The target is the hydrogenase expression/formation protein HupG, from Alphaproteobacteria.

Target sequence: MPSALVRALNERAHLPVVDETNIDAFLAPAAGEPDNAVLFFTGDPAQRPEADDVAVVLPELMQVFRGRLRGAVVRRATEDKLKARFNVVVMPSLVVTRRDQPVGVLGKIRDWSEYVEKISAWLSPDVPVMVSSGGPKVEITHAGKEIAR

Starting binder sequence: MSEEARALREVFERLRRRRPRRARPYGDDAEAFVRDFERRIAEARDPLEVLAIRIIMFLYGQAKVPYGEVEEEFERFVARR

Co-folded model of the target and the binder:
């Protein structure tokens, strides 16, 4: 069960909870929505008390980047299924994406200035996306019919 | 008061005991930083958000929020319950 602070991200700060069934829809921006999102991988709350530290920071980051960044919490039960796709090695982590591709990862709790500096830089459209640690997917996903998923 | 307040207390206690190595305040413009924080606190919709903002100020080590102010805010928040 997620901690009270992680639940508050959805219940009070209105960040959606995503899992393998809806994350691609979340990452695809609707008209007028920004290309960038941040995904919060929390980890097991019994083993990762730092998840609460990040949960305190995330709503304020959403305020700083309002209009440029959409945010979501990854459902804990599915984090292991998604972590390789988004280059998450340690939890908690914040992953910044451009559309469905990770552009940067901030593992563990960081200084406020590091969050603001790194996320600001990663919102640039010139930033290259990261290579997925889940193996080579480019030949399958873009050369063929992967769009039909 | 709820699990949220207890969890925030644990976050604050963990940070206070660890004394995090945090970045300096934003540049030379500390007054702009204070004004931005005052605006964020005025815009906050509930006391939990105010507490979270003060903890973030502590995480960053920003000069305008001493340890005592965070502890005092917690005591007021807990005492309401």
């Amino acid at each position: 069960m997620p901690s009270a602070l992680v639940r508050a991200l959805n219940e009070r700060a209105h960040l959606p909870v995503v899992d393998e069934t809806n994350i691609d829809a979340f990452l695809a921006p609707a008209a007028g929505e920004p290309d960038n999102a941040v995904l919060f991988f929390t980890g097991d709350p019994a083993q990762r008390p730092e998840a609460d530290d990040v949960a305190v920071v995330l709503p304020e980051l959403m305020q700083v980047f309002r209009g440029r960044l959409r945010g979501a919490v990854v459902r804990r039960a599915t984090e292991d299924k998604l972590k390789a796709r988004f280059n998450v090695v340690v939890m908690p982590s914040l992953v910044v994406t451009r559309r469905d591709q990770p552009v940067g990862v901030l593992g563990k709790i960081r200084d406020w200035s590091e969050y603001v500096e790194k996320i600001s830089a990663w919102l640039s459209p010139d930033v290259p996306v990261m290579v997925s640690s889940g193996g080579p997917k480019v030949e399958i996903t873009h050369a063929g019919k992967e769009i039909a998923r | 008061m709820s699990e949220e307040a207890r969890a925030l207390r644990e976050v604050f206690e963990r940070l206070r005991r660890r004394r995090p190595r945090r970045a300096r305040p934003y540049g030379d413009d500390a007054e702009a930083f204070v004004r931005d924080f005052e605006r964020r606190i005025a815009e906050a919709r509930d006391p939990l958000e105010v507490l979270a903002i003060r903890i973030i100020m502590f995480l960053y080590g920003q000069a305008k929020v001493p340890y005592g102010e965070v502890e005092e805010e917690f005591e007021r928040f807990v005492a309401r319950r």

Every structure and effect described here is a computational prediction, and none has been confirmed by experiment.

## Methionine at 14

What happens if the starting binder, our first parent, changes from R to M at position 14? The predicted effect is negative. On the binder's first helix, R14 forms a salt bridge with the target's D53, lies against its P49 and hydrogen bonds to that proline's backbone. Methionine can supply neither polar interaction, which probably explains why this design has no reliable placement on the target.

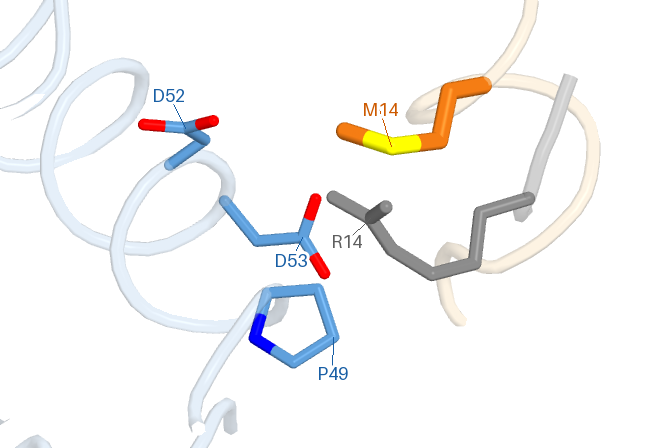
R to M at position 14 beside the target's P49, D52 and D53, with the old side chain gray, the new one orange and target residues blue. The close-ups each come from a single predicted structure, whose polar contacts are dashed; some don't hold up in repeat predictions, and the text doesn't count them.

## Tyrosine at 21

How does the binder take R to Y at position 21, in a loop? The predicted effect is again negative. R21 only grazes the target's D111, yet with tyrosine the binding arrangement becomes uncertain. So faint a contact explains little, though a positive charge may be useful near that aspartate.

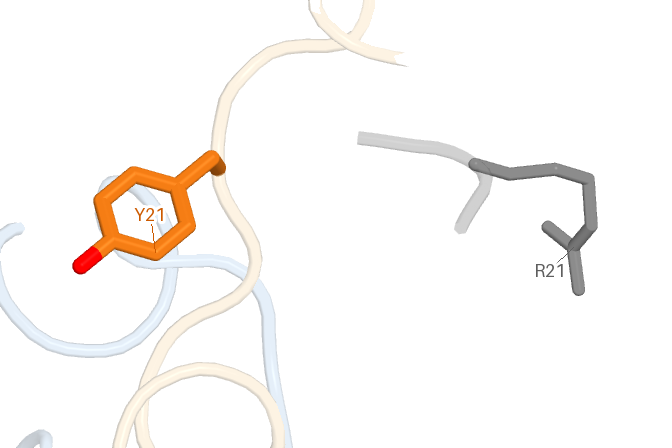
R to Y at position 21, overlaid on the parent's pose, with no target residue close enough to draw.

## Isoleucine at 7

Is there room on the first helix for A to I at position 7? The predicted effect is neutral, so the parent stays. Isoleucine keeps alanine's contact with the target's L5 and also reaches its D52. Elsewhere, the binder's L15 meets the target's I109, while the binder's R18 loses its salt bridge to the target's E50. The bulk fits without an evident advantage.

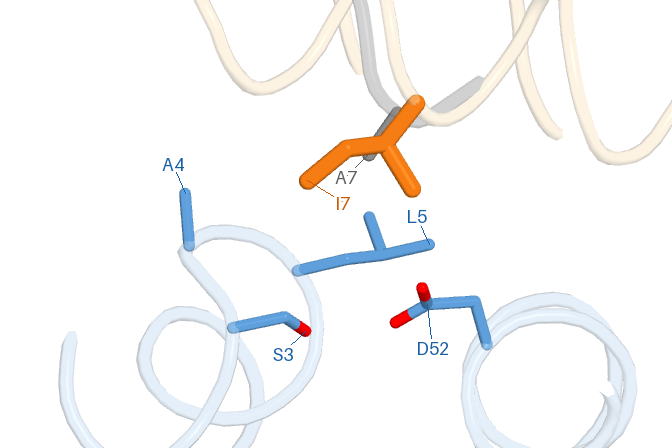
A to I at position 7, with the target's S3, A4, L5 and D52.

## Alanines at 14 and 26

What about making R to A at position 14 together with Y to A at position 26? Together they have a negative predicted effect, and the complex cannot be modelled with confidence. Alanine removes the groups that R14 offers the target's P49 and D53, along with the ring that the loop residue Y26 rests on the target's S113. We cannot divide the blame between the substitutions.

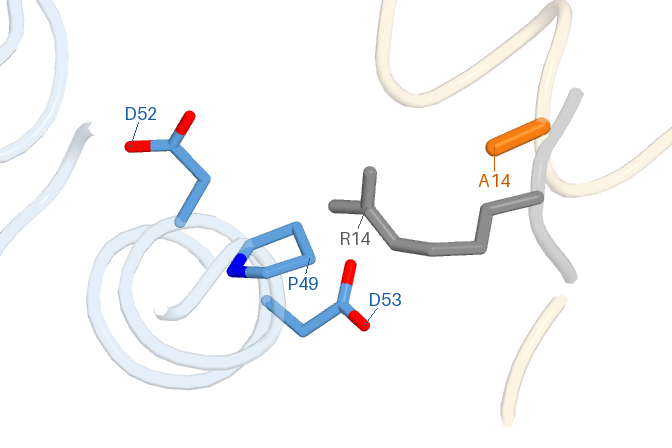
R to A at position 14, with the target's P49, D52 and D53.

## Glutamate at 22

What does a charge reversal do, R to E at position 22? Its predicted effect is negative. This loop arginine has no lasting contact with the target, yet the glutamate design finds no dependable pose. The target's D53 and D111 are in the neighborhood, so repulsion is a plausible cause.

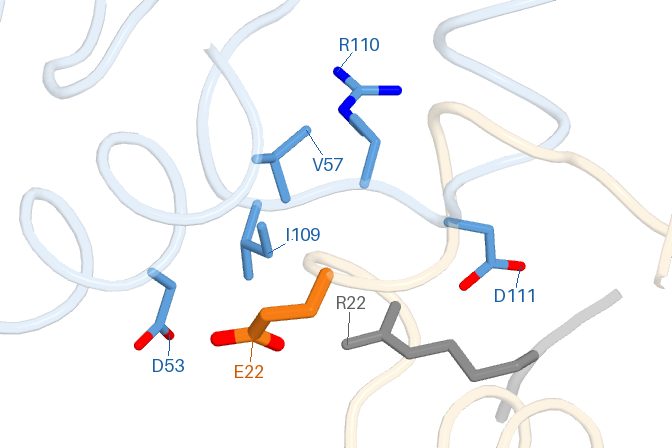
R to E at position 22, overlaid on the parent's pose, with the target's D53, V57, I109, R110 and D111.

## Alanine at 11

Does it matter if the first helix takes V to A at position 11? The predicted effect is negligible, and we keep valine. V11 sits against the target's D52, D53 and V56, and alanine lets go of V56. The binder's R18 salt bridge and Y26 contact also disappear, but its R14 and L15 gain packing on the target's D53 and I109, respectively, perhaps compensating.

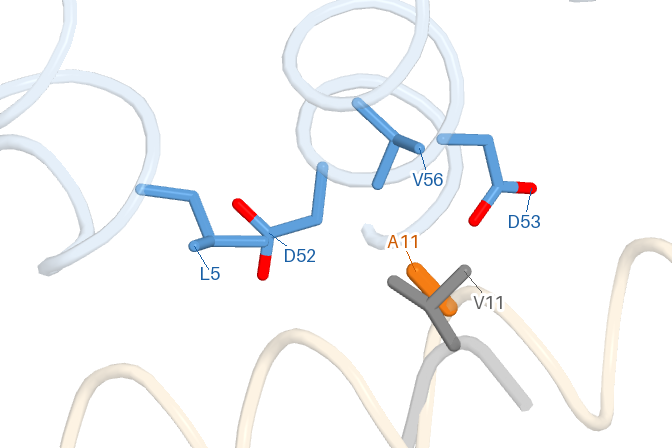
V to A at position 11, with the target's L5, D52, D53 and V56.

## Leucine at 14

How does R to L at position 14 compare? Here the predicted effect is negative, with no clear docking arrangement. Leucine could in principle cover the target's P49, but it cannot hydrogen bond to the backbone or pair with the target's D53. As with methionine, a greasy side chain seems an inadequate replacement for arginine.

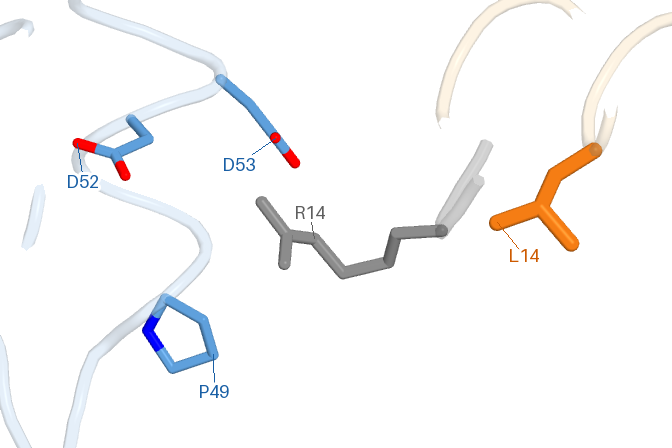
R to L at position 14, overlaid on the parent's pose, with the target's P49, D52 and D53.

## Aspartate at 4

Suppose we keep a charge and shorten its stalk, with E to D at position 4? The substitution has a negative predicted effect. Near the start of the first helix, E4 lies against the target's R12 and forms a salt bridge with it. With aspartate, the binder's position is in doubt. Its shorter reach, or its lower liking for helices, could be responsible.

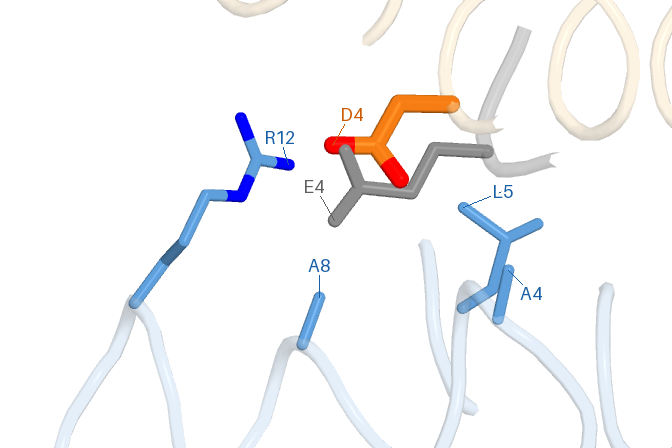
E to D at position 4, with the target's A4, L5, A8 and R12.

## Glutamate at 56

What follows from I to E at position 56, on the third helix? The predicted effect comes out negative, and no convincing complex emerges. The binder's I56 nestles among the target's V56, V57, E60 and W112. Glutamate would put a charge against nonpolar side chains and beside another acid, both likely to be costly.

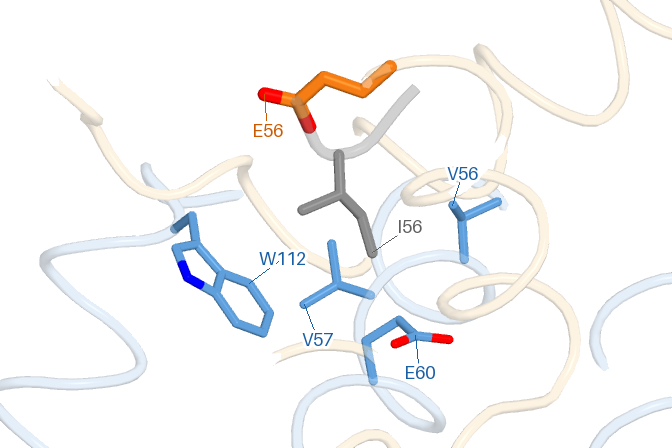
I to E at position 56, overlaid on the parent's pose, with the target's V56, V57, E60 and W112.

## Proline at 22

And R to P at position 22? This time the predicted effect is neutral, and the parent stands. Where arginine makes no stable contact, proline brushes the target's S113. The binder's E4 gains the target's L5, while its R18 and Y26 lose their partners. Since the positive charge appears dispensable, the earlier trouble at this position probably comes from glutamate itself.

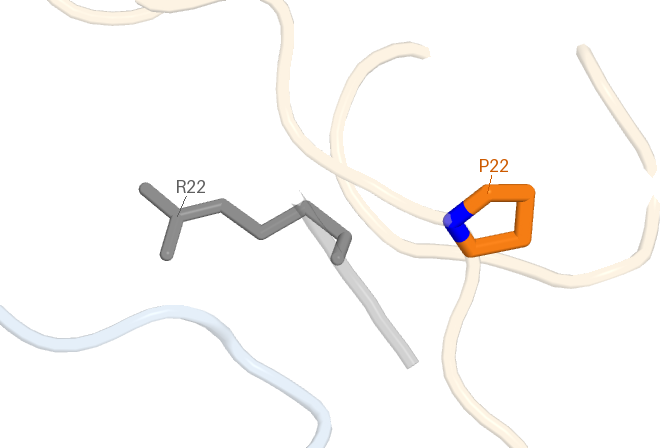
R to P at position 22, with the old binder overlaid on the new pose and no target residue close enough to draw.

## Valine at 55, phenylalanine at 59

What if the third helix takes both I to V at position 55 and L to F at position 59? The predicted effect is positive, and this design becomes the parent. I55 lies on the target's V56, and L59 skims its V57 and D111, but neither replacement holds a consistent contact. The binder's R18 salt bridge and Y26 packing vanish too. The contacts therefore do not explain the gain, and neither substitution can be credited alone.

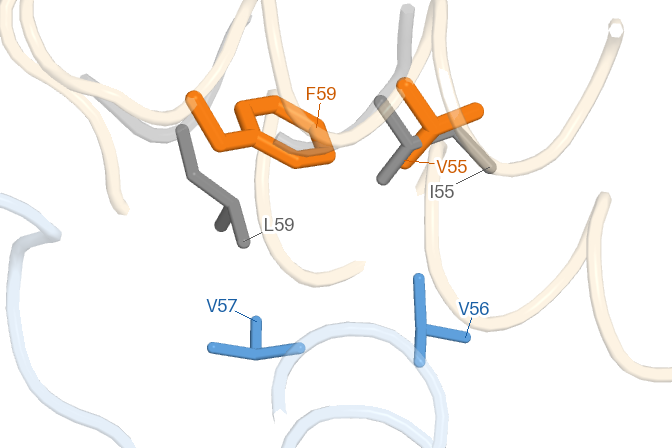
L to F at position 59 and I to V at position 55, with the target's V56 and V57.

## Serine at 60

What comes of Y to S at position 60, on the same helix? Serine has a positive predicted effect and is carried forward. Like tyrosine, it touches the target's W112. Meanwhile the binder's I56 gains contact with that tryptophan, and its F59 settles onto the target's V57 and D111. Removing the large ring may let its neighbors seat more closely.

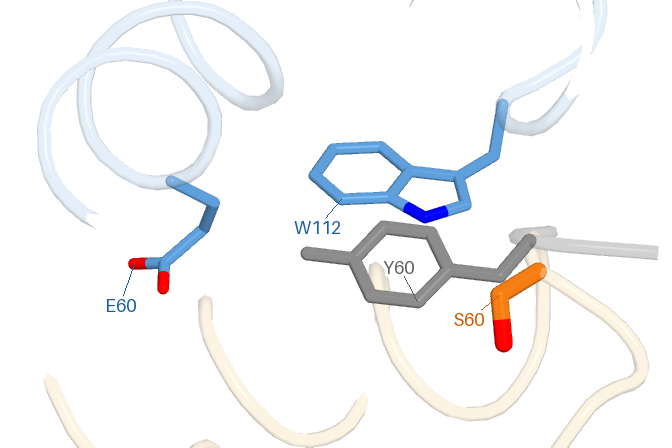
Y to S at position 60, with the target's E60 and W112.

## Asparagine at 8

Back on the first helix, how does L to N at position 8 fare? The predicted effect is strongly negative. In the parent, L8 rests on the target's V56, whereas with asparagine the binder cannot be placed reliably. A valine offers no hydrogen bonds to an amide, so this spot probably needs nonpolar packing.

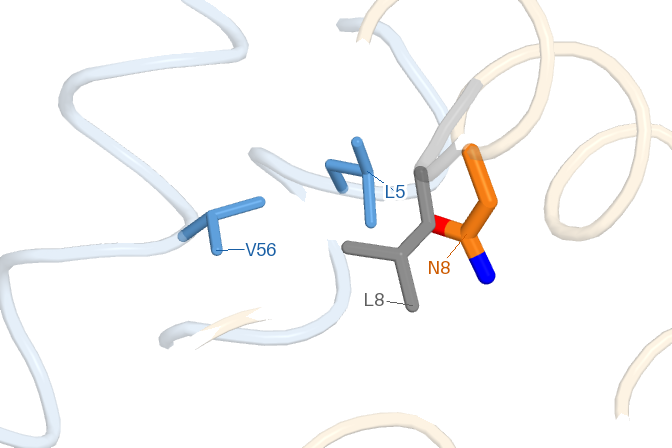
L to N at position 8, with the target's L5 and V56.

## Arginine at 51

What should we expect from L to R at position 51, on the third helix? The predicted effect is large and negative, leaving the pose unresolved. L51 makes no regular contact with the target, so the interface offers no explanation. The leucine may instead support the binder's own fold, which a long, charged side chain could disturb.

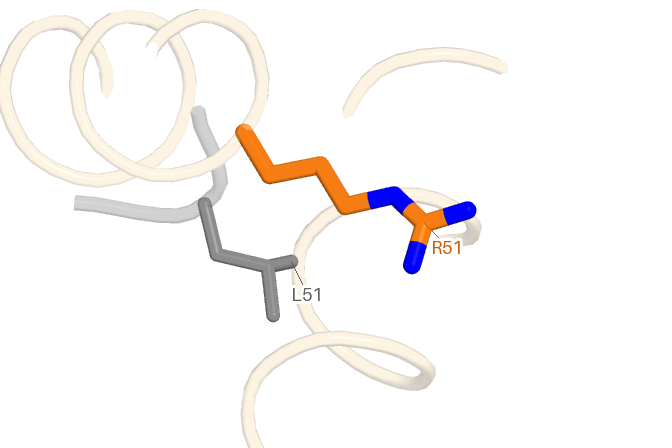
L to R at position 51, overlaid on the parent's pose, with no target residue close enough to draw.

## Isoleucine at 39

Turning to the second helix, what does R to I at position 39 do? It has essentially no predicted effect and is not kept. R39 lies near the target's R66, a like charge. Isoleucine removes that pairing and forms no firm contact of its own. Any repulsion there seems mild, perhaps because water screens it.

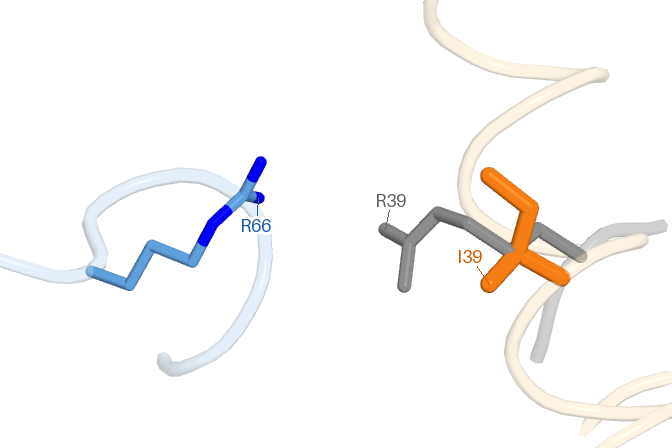
R to I at position 39, with the target's R66.

## Asparagine at 59

Now what about F to N at position 59? For this design the predicted effect is negative. The parent's F59 spreads across the target's V57, D111 and W112, while asparagine only just reaches D111. The binder's L15 also loses the target's I109. This suggests that the broad nonpolar ring is useful in the present parent.

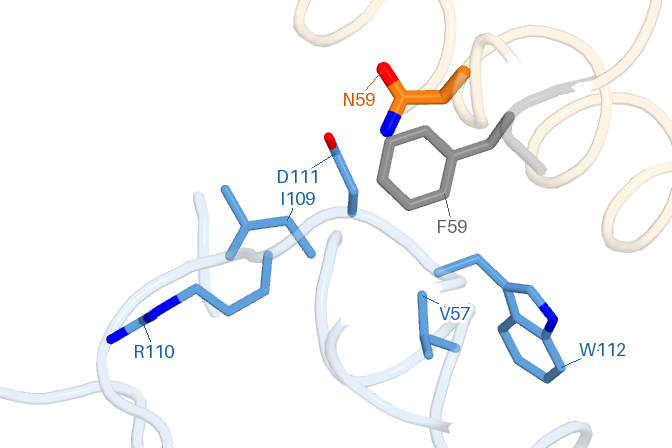
F to N at position 59, with the target's V57, I109, R110, D111 and W112.

## Methionine at 53, aspartate at 60

How does the third helix respond to I to M at position 53 with S to D at position 60? The pair's predicted effect is neutral, so neither is retained. Methionine leans on the target's E60, which isoleucine hardly touches. Aspartate trades serine's packing on the target's W112 for hydrogen bonds to the backbone of W112 and S113 and to the S113 side chain, but it sits near the target's negative D111.

Elsewhere, the binder's R40 gains a hydrogen bond to the backbone of the target's E60, and the binder's E49 approaches that same acid. The binder's L15 and R18 leave the target's I109, and R18 loses its salt bridge to D111. Gains and losses appear to cancel.

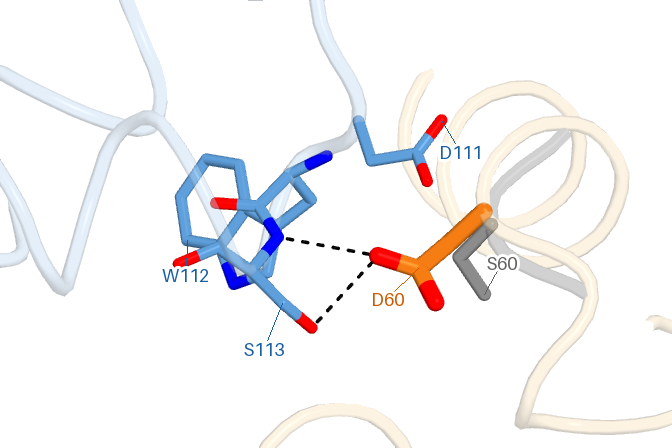
S to D at position 60, with the old binder overlaid on the new pose and the target's D111, W112 and S113 drawn.

## Alanine at 56

What is the result of I to A at position 56? The predicted effect is positive, giving us a new parent. Isoleucine touches the target's V56, V57, E60 and W112, and alanine retains only E60. However, the binder's E49, I53 and V55 now pack on the target's R12, E60 and V56, respectively. A small, uncharged side chain apparently lets the third helix fit better as a whole.

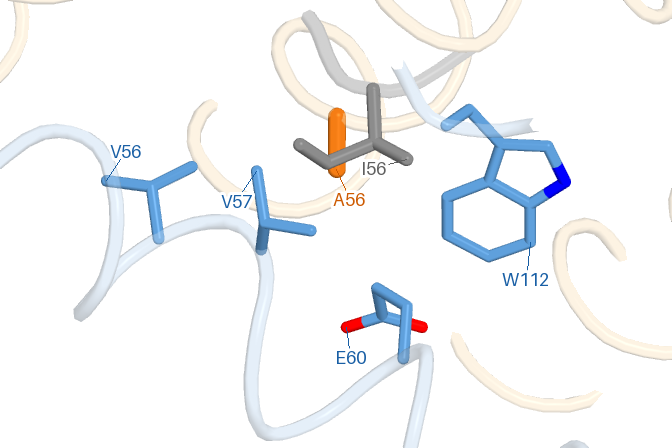
I to A at position 56, with the target's V56, V57, E60 and W112.

## Methionine at 53, histidine at 56

What happens when I to M at position 53 accompanies A to H at position 56? The predicted effect is sharply negative, and the parent remains. Methionine loosens isoleucine's contact with the target's E60, while histidine keeps E60 and adds W112. The binder's L8 shifts from the target's V56 to L5, and its R21 gains the target's D111, but its E4 leaves the target's A4 and its R18 loses a hydrogen bond to the backbone of the target's I109. Crowding by histidine is plausible, although this pair does not isolate it.

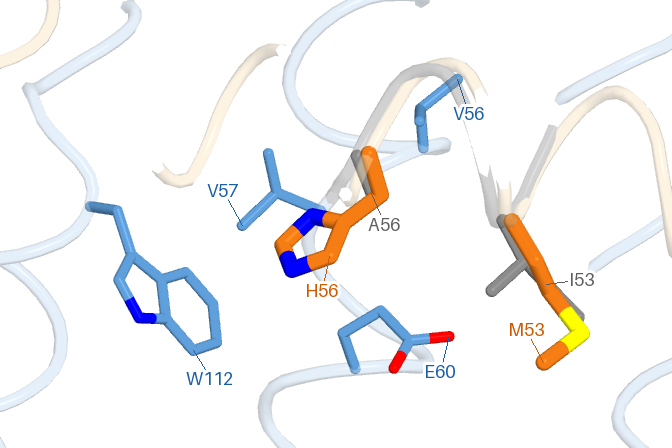
A to H at position 56 and I to M at position 53, with the target's V56, V57, E60 and W112.

## What the target asks for

The best design carries I to V at position 55, I to A at position 56, L to F at position 59 and Y to S at position 60. Its interface is confidently modelled and is predicted to be far better than the starting one.

Final binder sequence: MSEEARALREVFERLRRRRPRRARPYGDDAEAFVRDFERRIAEARDPLEVLAIRVAMFFSGQAKVPYGEVEEEFERFVARR

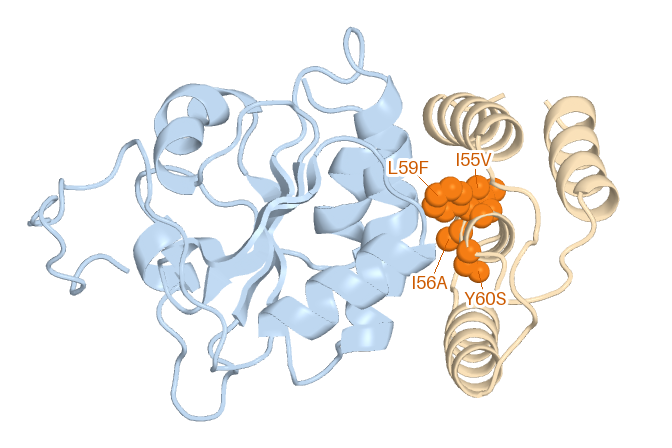
The final complex, with the target pale blue, the binder pale orange and side chains that differ from the start shown as orange spheres.

On the binder's first helix, the predictions favor glutamate at 4 to reach the target's R12, nonpolar leucine at 8 against its V56, and arginine at 14 for its P49 and D53. Positions 7 and 11 are more forgiving. The binder's R18 at the target's D111, and its second helix along the target's E60, Q63 and W112, also contribute contacts, though those residues are not tested individually.

On the third helix, the predictions favor small, uncharged residues at 56 and 60 and a phenylalanine at 59 covering the target's V57 and I109. They disfavor asparagine at 8 or 59, glutamate at 22 or 56, and hydrophobic replacements for R14. They also favor keeping the binder's R21 and L51, although neither makes much contact with the target.